# Swapping side chains on a minibinder for UbiX

The target is the archaeal flavin prenyltransferase UbiX.

Target sequence: MDIMRILVVISGASGLEYGKRLVEEMKKMRIDMKVVVSSGAKKVAEAENTELPKADYQENDFSCPYASGSNPPDAVVIIPCSLKTLGEIANGVGNSLITRASEVALKERKKLILVVRETPYSLITIRNMESVTLAGGVILPATPGFYGKPKTVEDMIDFVVARVLDQLAIRHDLSKRWKG

Starting binder: SEGEEIAEEAREKIRALRRLAEAILRRGANGDPFYTPDTVGYNLEWIDGEIEELEEVIAEAEANS

Structure prediction before any mutation:
């Protein structure tokens, strides 16, 4: 059986904890993942005094096999996804490993999941979300509890990470299975 | 007026959000494996919430104009 290969990207937005938690859980599950951390994420982490997961590739490292359409990952997950990165992907611009692997995912019909956290959304952001959706990508906003009623910040992080794992079809018990 | 500009911008965002919701529904209806019923439901729920917030913005802007 082929093992699912996942590229996890942490970009420069608030909510780095979503990316850290996803990486932690996927390590526990022994998922074949590679981690990329953007320069924007490093700046946010430094400003917030937060640690980031160890990166397997730098954002400018085109030696990564996932930069080529000949060896795409099964999924690219950007968590959190900055509005800059969303705009670059939506408009087919940018010269980073992140934007290259995202374009490869769209072209090769692999999973592209963007966890967008920032509110309020500008009109430009909403239109960029539409463009990615039409291209086959999936927007998973990290919005505070509208149902499921997270009681803590940790519960909210677990809820969003669980939604990402569900989208990847990865079994998990991260958030307890709620029975209404 | 400023109130009218605020309301018109909010209406444009609502129109854009409805287009996004339609795109999501279409992908789900076409059997896109990435747009499961759960994914469609999650996206529609937050879009509805955004529209409700914008409708409040319009109401406040029009009340003050």
């Amino acid at each position: 059986m082929d093992i699912m290969r996942i590229l996890v990207v942490i970009s420069g937005a608030s909510g780095l904890e979503y990316g850290k938690r996803l990486v932690e859980e996927m390590k526990k599950m022994r998922i074949d993942m590679k981690v990329v951390v953007s320069s924007g994420a490093k700046k946010v982490a430094e400003a917030e005094n937060t640690e980031l997961p160890k990166a397997d590739y730098q954002e400018n490292d085109f030696s990564c096999p996932y930069a080529s359409g000949s060896n795409p990952p099964d999924a690219v997950v950007i968590i959190p996804c900055s509005l800059k990165t969303l705009g670059e992907i939506a408009n087919g611009v940018g010269n980073s490993l992140i934007t290259r692997a995202s374009e490869v995912a769209l072209k090769e019909r692999k999973k592209l999941i963007l966890v967008v956290r920032e509110t309020p959304y500008s009109l430009i952001t909403i239109r960029n979300m539409e463009s990615v959706t039409l291209a086959g990508g999936v927007i998973l906003p990290a919005t505070p509890g509208f149902y499921g009623k997270p009681k803590t910040v940790e519960d909210m992080i677990d809820f969003v990470v669980a939604r990402v794992l569900d989208q990847l079809a990865i079994r998990h018990d991260l958030s307890k299975r709620w029975k209404g | 007026s400023e109130g009218e500009e605020i309301a018109e911008e909010a209406r444009e965002k609502i129109r854009a959000l409805r287009r996004l919701a339609e795109a999501i529904l279409r992908r789900g209806a076409n059997g896109d494996p990435f747009y499961t019923p759960d994914t469609v439901g999650y996206n529609l729920e937050w879009i509805d919430g955004e529209i409700e917030e914008l409708e409040e913005v319009i109401a406040e802007a029009e009340a003050n104009s």

Every structure here is predicted, and every outcome is computed from those structures rather than measured.

1. We begin with K13L+L17R in the binder's first helix. K13 hydrogen-bonds to the backbone of target Y121 and lies against S122, L123 and I126, while L17 touches I126. Predicted affinity is much lower than for the start, our running best. Binder L13 keeps only L123, and although R17 takes over the backbone bond, it apparently cannot replace the lysine's fit.

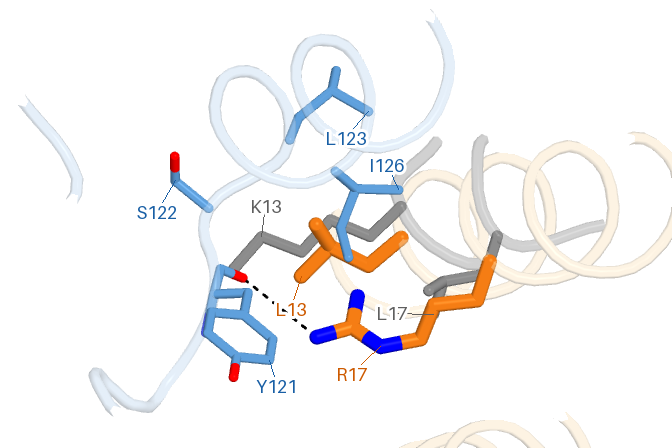
K13L+L17R beside target Y121, S122, L123 and I126, with old side chains gray, new ones orange and target residues blue. Each close-up shows one of several predicted models, with close polar atoms joined by dashes; only those that persist from model to model count as bonds in the text.

2. K13S+L17I revisits the same positions beside target Y121 and I126. The pair is predicted to be very damaging. Binder I17 still meets I126, but S13 loses the backbone bond and only grazes the target, so the short serine is the likelier cause.

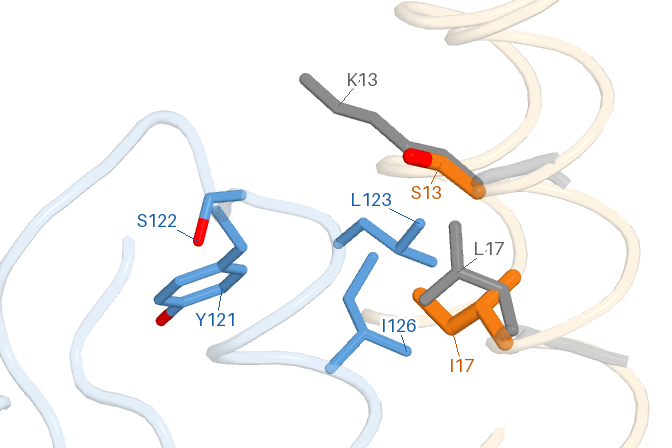
K13S+L17I with target Y121, S122, L123 and I126.

3. Next is R19E+D38E. Binder R19 forms a salt bridge with target E130, and the backbone of D38, in the second helix, bonds to target R163. This is predicted to destabilize the complex severely, leaving no reliable placement. Facing E130 with another negative charge is a plausible reason.

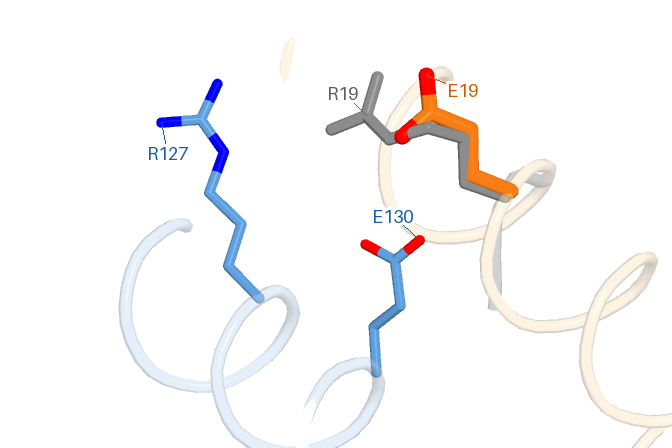
R19E, overlaid on the earlier pose, with target R127 and E130.

4. In L17Y+Y42T, binder L17 touches target I126, while Y42 rests on L140, F159 and R163 and bonds to the P141 backbone. The swaps are predicted to be tolerated, and the running best stands. Binder Y17 keeps I126, but T42 merely brushes R163. The contacts don't explain why losing the ring costs so little.

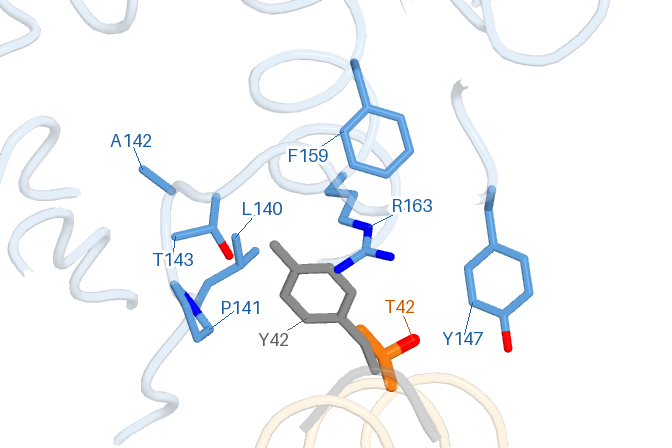
Y42T with target L140, P141, F159 and R163.

5. A23M+R27Y moves along the first helix, where A23 touches target L134, and R27 meets T133 and bonds to the L134 backbone. Predicted affinity is about the same, so neither is kept. Binder M23 spreads across E130, T133 and L134, and Y27 adds a bond to the T133 backbone. Binder Y35 loses T133, which may offset those gains.

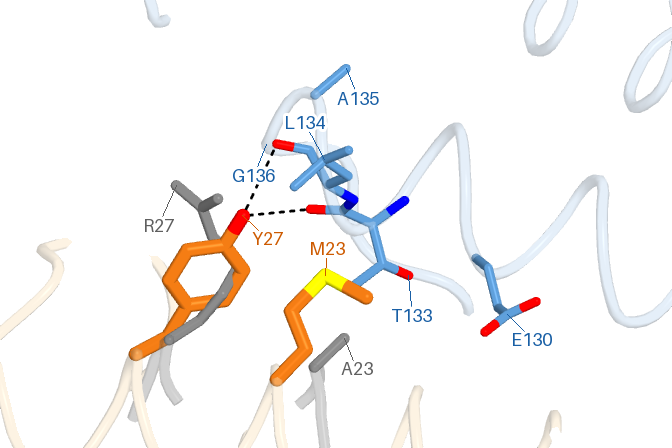
A23M+R27Y with target E130, T133 and L134.

6. L17V+F34Y pairs the contact at target I126 with the binder's loop, where F34 lies against target R109, K110 and K111 and bonds through its backbone to Q167. We expect this to hurt badly, and no trustworthy pose emerges. Valine may be too short, or the added hydroxyl may fit poorly.

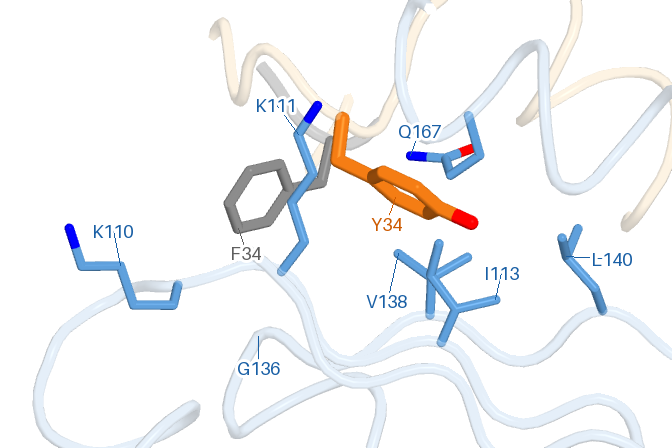
F34Y, overlaid on the earlier pose, with target K110, K111 and Q167.

7. Now take R19H+L20K. Binder R19 pairs with target E130, and L20 nestles against M129, E130 and T133. Predicted affinity is far lower, with the binder's position uncertain. Histidine probably weakens the salt bridge, while lysine would bring a charge into leucine's nonpolar contact.

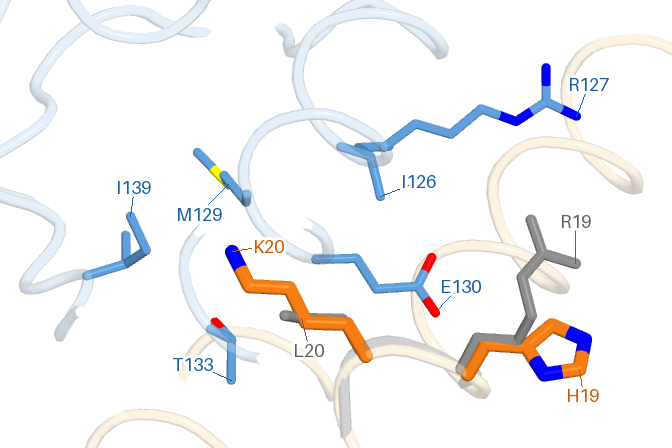
R19H+L20K, overlaid on the earlier pose, with target M129, E130 and T133.

8. Y42F+E45G alters the second helix, where Y42 bonds to the target's P141 backbone and E45 touches target F146 and Y147. The pair is predicted to be tolerated, but is not adopted. Binder F42 contacts L140 and Y147, G45 hardly reaches F146, and N43 loses its bond to target I139. These polar groups seem to contribute little.

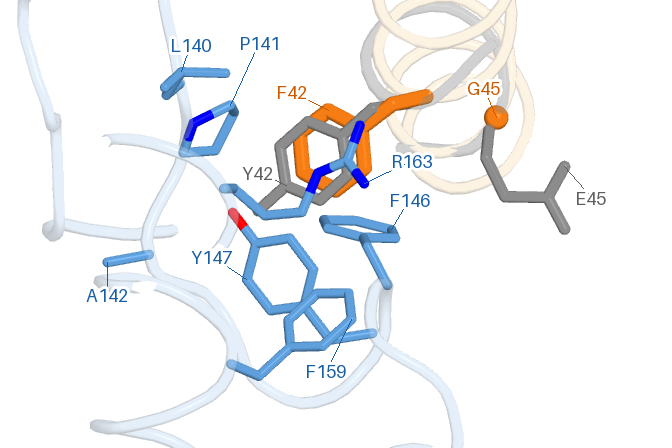
Y42F+E45G with target L140, P141, F146 and Y147.

9. A23N+R27K replaces two binder residues that meet target L134, with R27 also touching T133. The model finds the pair strongly destabilizing and cannot place the binder with confidence. Asparagine may suit the leucine surface poorly, though this candidate alone cannot separate the swaps.

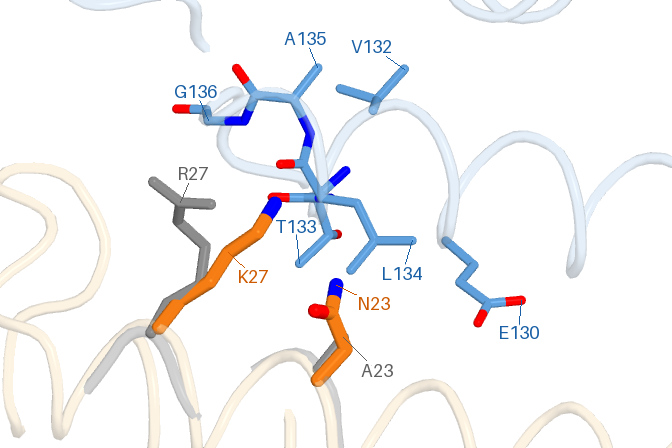
A23N+R27K, overlaid on the earlier pose, with target T133 and L134.

10. In F34E+D38E, binder F34 sits along target R109, K110 and K111, and D38 bonds to R163. Predicted affinity is sharply lower, and no dependable pose remains. Acids might look attractive beside these basic residues, but the ring probably needs their hydrocarbon stems more than their charges.

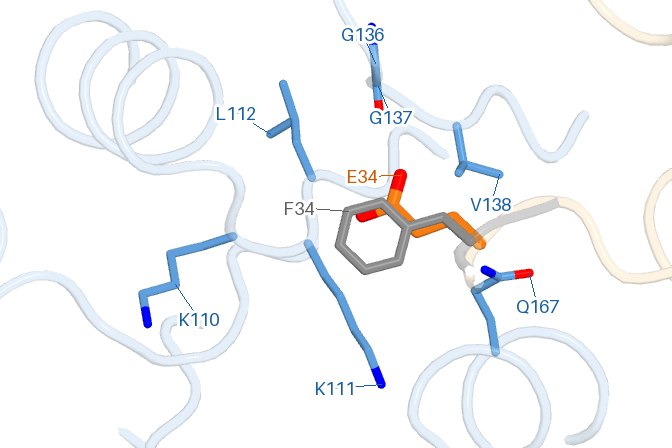
F34E, overlaid on the earlier pose, with target K110, K111 and Q167.

11. Consider A23V+N43L. Binder A23 touches target L134, and N43 bonds to the backbone of target I139. This is predicted to stabilize the complex, and it becomes the running best. Binder V23 reaches E130, T133 and L134, while L43 and Y42 both gain contact with P141. Better nonpolar packing probably outweighs the lost bond and a lost salt bridge between binder E12 and target R127, though neither swap can claim the credit alone.

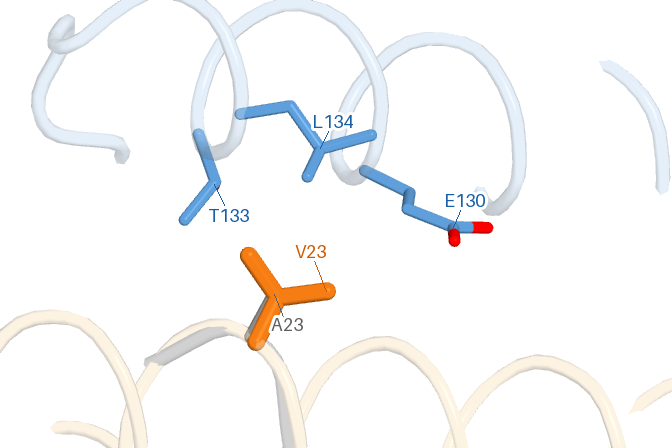
A23V with target E130, T133 and L134.

12. On that design we try K13A+E45Q. Binder K13 spans target Y121 through I126, and E45 touches Y147. The swaps are expected to hurt greatly. Binder Q45 shifts to F146, and A13 scarcely meets L123 and I126. Since glycine at 45 was tolerated, losing the lysine looks responsible.

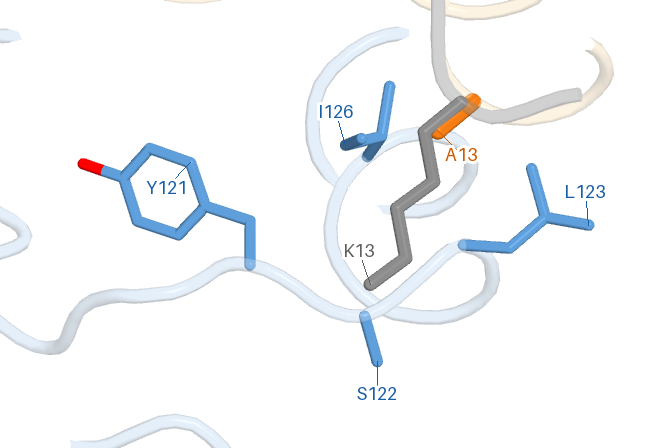
K13A with target Y121, S122, L123 and I126.

13. Next comes A16N+Y35F. Binder A16 sits against target I126, while loop residue Y35 covers T133 and V138 and bonds to the G137 backbone. The pair is predicted to be highly damaging, with no convincing pose. Asparagine may crowd I126 with a polar group, or the tyrosine's bond may be missed.

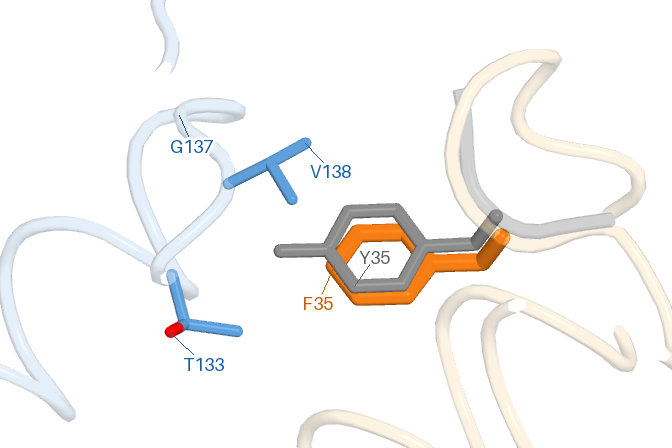
Y35F, overlaid on the earlier pose, with target T133, G137 and V138.

14. R27K+Y35F changes binder residues that bond to the target backbone at L134 and G137, respectively. Predicted affinity is higher, giving a new running best. Binder K27 keeps its bond and now leans on L134, despite the nearby positive charge of target R109. F35 retains T133 and V138 without the G137 bond. Nonpolar contact may explain the gain, and the asparagines now look like the culprits in candidates 9 and 13.

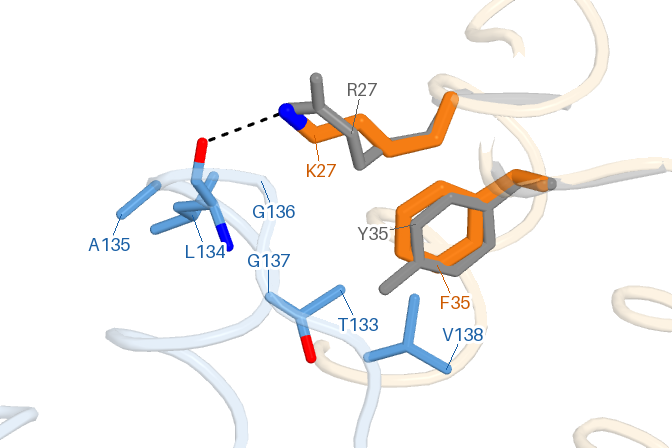
R27K+Y35F with target T133, L134, G137 and V138.

15. In E12Q+Y42F, binder E12 just skims target L123, and Y42 contacts L140, P141, F159 and R163. Predicted affinity hardly moves, so the running best stays. Binder Q12 settles against L123, and F42 keeps the ring's contacts without the P141 bond, again suggesting a dispensable hydroxyl.

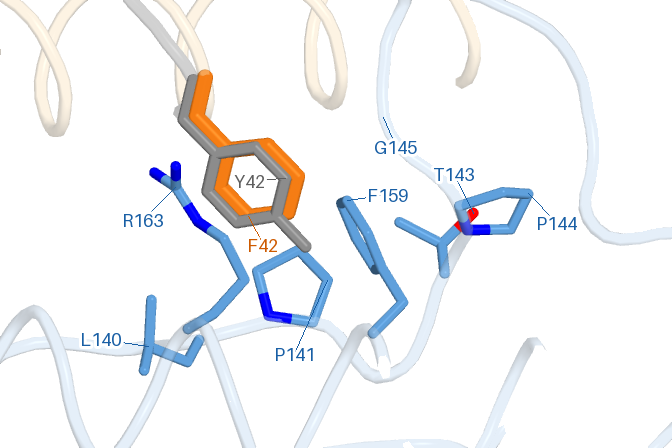
Y42F with target L140, P141, F159 and R163.

16. D32E+T39S involves binder D32, a loop residue salt-bridged to target R109, and T39, which bonds to target Q167. This is expected to hurt. Binder S39 keeps its bond, but E32 finds no stable partner and F34 loses its backbone bond to Q167. The longer acid may unsettle the loop.

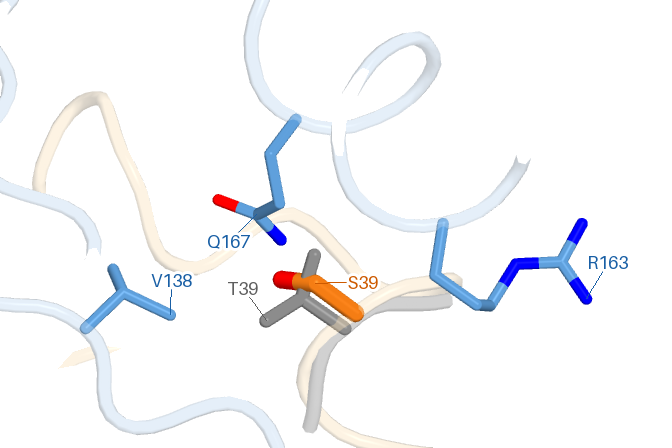
T39S with target V138, R163 and Q167.

17. With V23E+D38N, we replace binder V23, which rests on target T133 and L134, and D38, now only grazing R163. Predicted affinity is much lower. Neither new residue holds a lasting contact. Glutamate probably suits this patch poorly, with nonpolar L134 and acidic E130 nearby.

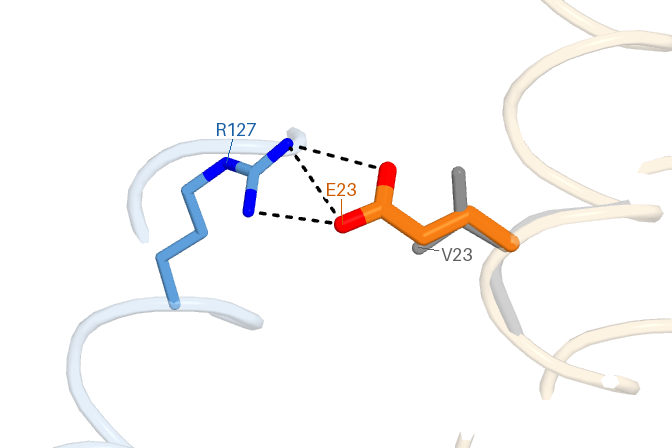
V23E near target R127, with the old binder overlaid on the new pose.

18. In T39L+D48A, binder T39 bonds to target Q167, while D48 has no regular target contact. The swaps are predicted to be tolerated, leaving the running best in place. Binder L39 trades the bond for contact with V138, L43 touches P141, and A48 makes no steady contact. Nonpolar packing can apparently substitute here.

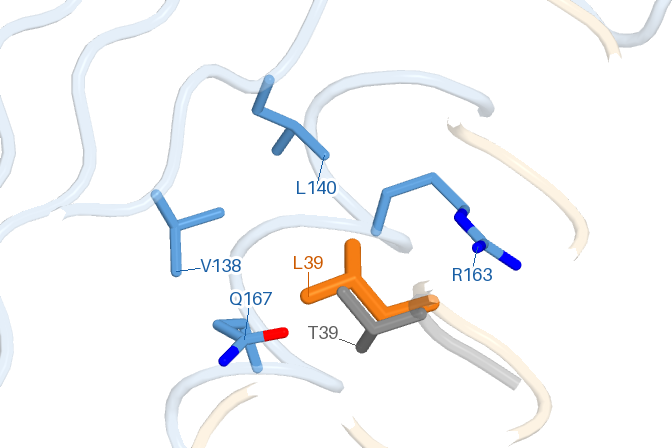
T39L with target V138, L140, R163 and Q167.

The overall best is candidate 14, carrying A23V+N43L and R27K+Y35F. Its interface is modelled with confidence, and its predicted affinity is much higher than the start's.

Final binder: SEGEEIAEEAREKIRALRRLAEVILRKGANGDPFFTPDTVGYLLEWIDGEIEELEEVIAEAEANS

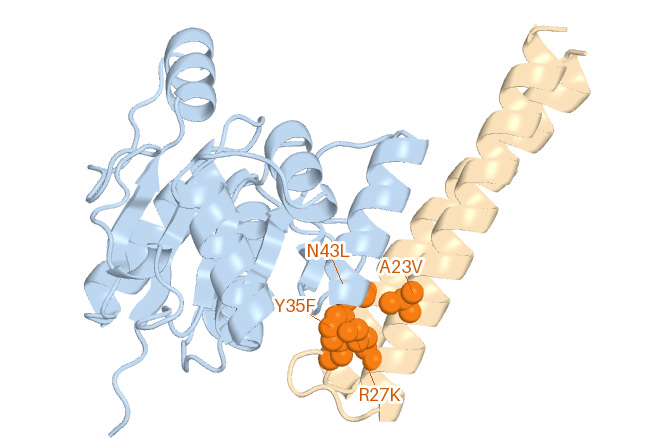
The final complex, with the target pale blue, the binder pale orange and side chains that differ from the start as orange spheres.

So what does this target want? Because the swaps came in pairs, each preference is an inference. In the binder's first helix, the predictions favor K13 reaching the target's Y121 backbone, small A16 and bulky residue 17 against I126, R19 opposite E130, and L20 against M129. Beside target T133 and L134, they favor nonpolar V23 together with K27.

In the binder's loop, they favor D32 paired with target R109, F34 along K110 and K111, and F35 on V138. In the second helix, L43 belongs to a favorable pair, though its contact with target P141 comes and goes. Binder W46 lies against Y121, M129 and P141 but was never varied, while positions 39, 42 and 45 appear forgiving.

The predictions argue against replacing K13, R19, D32 or F34, and against polar or charged side chains at binder positions 16, 20 and 23. Changing D38 also calls for caution, although each such candidate carries another likely cause of its predicted loss.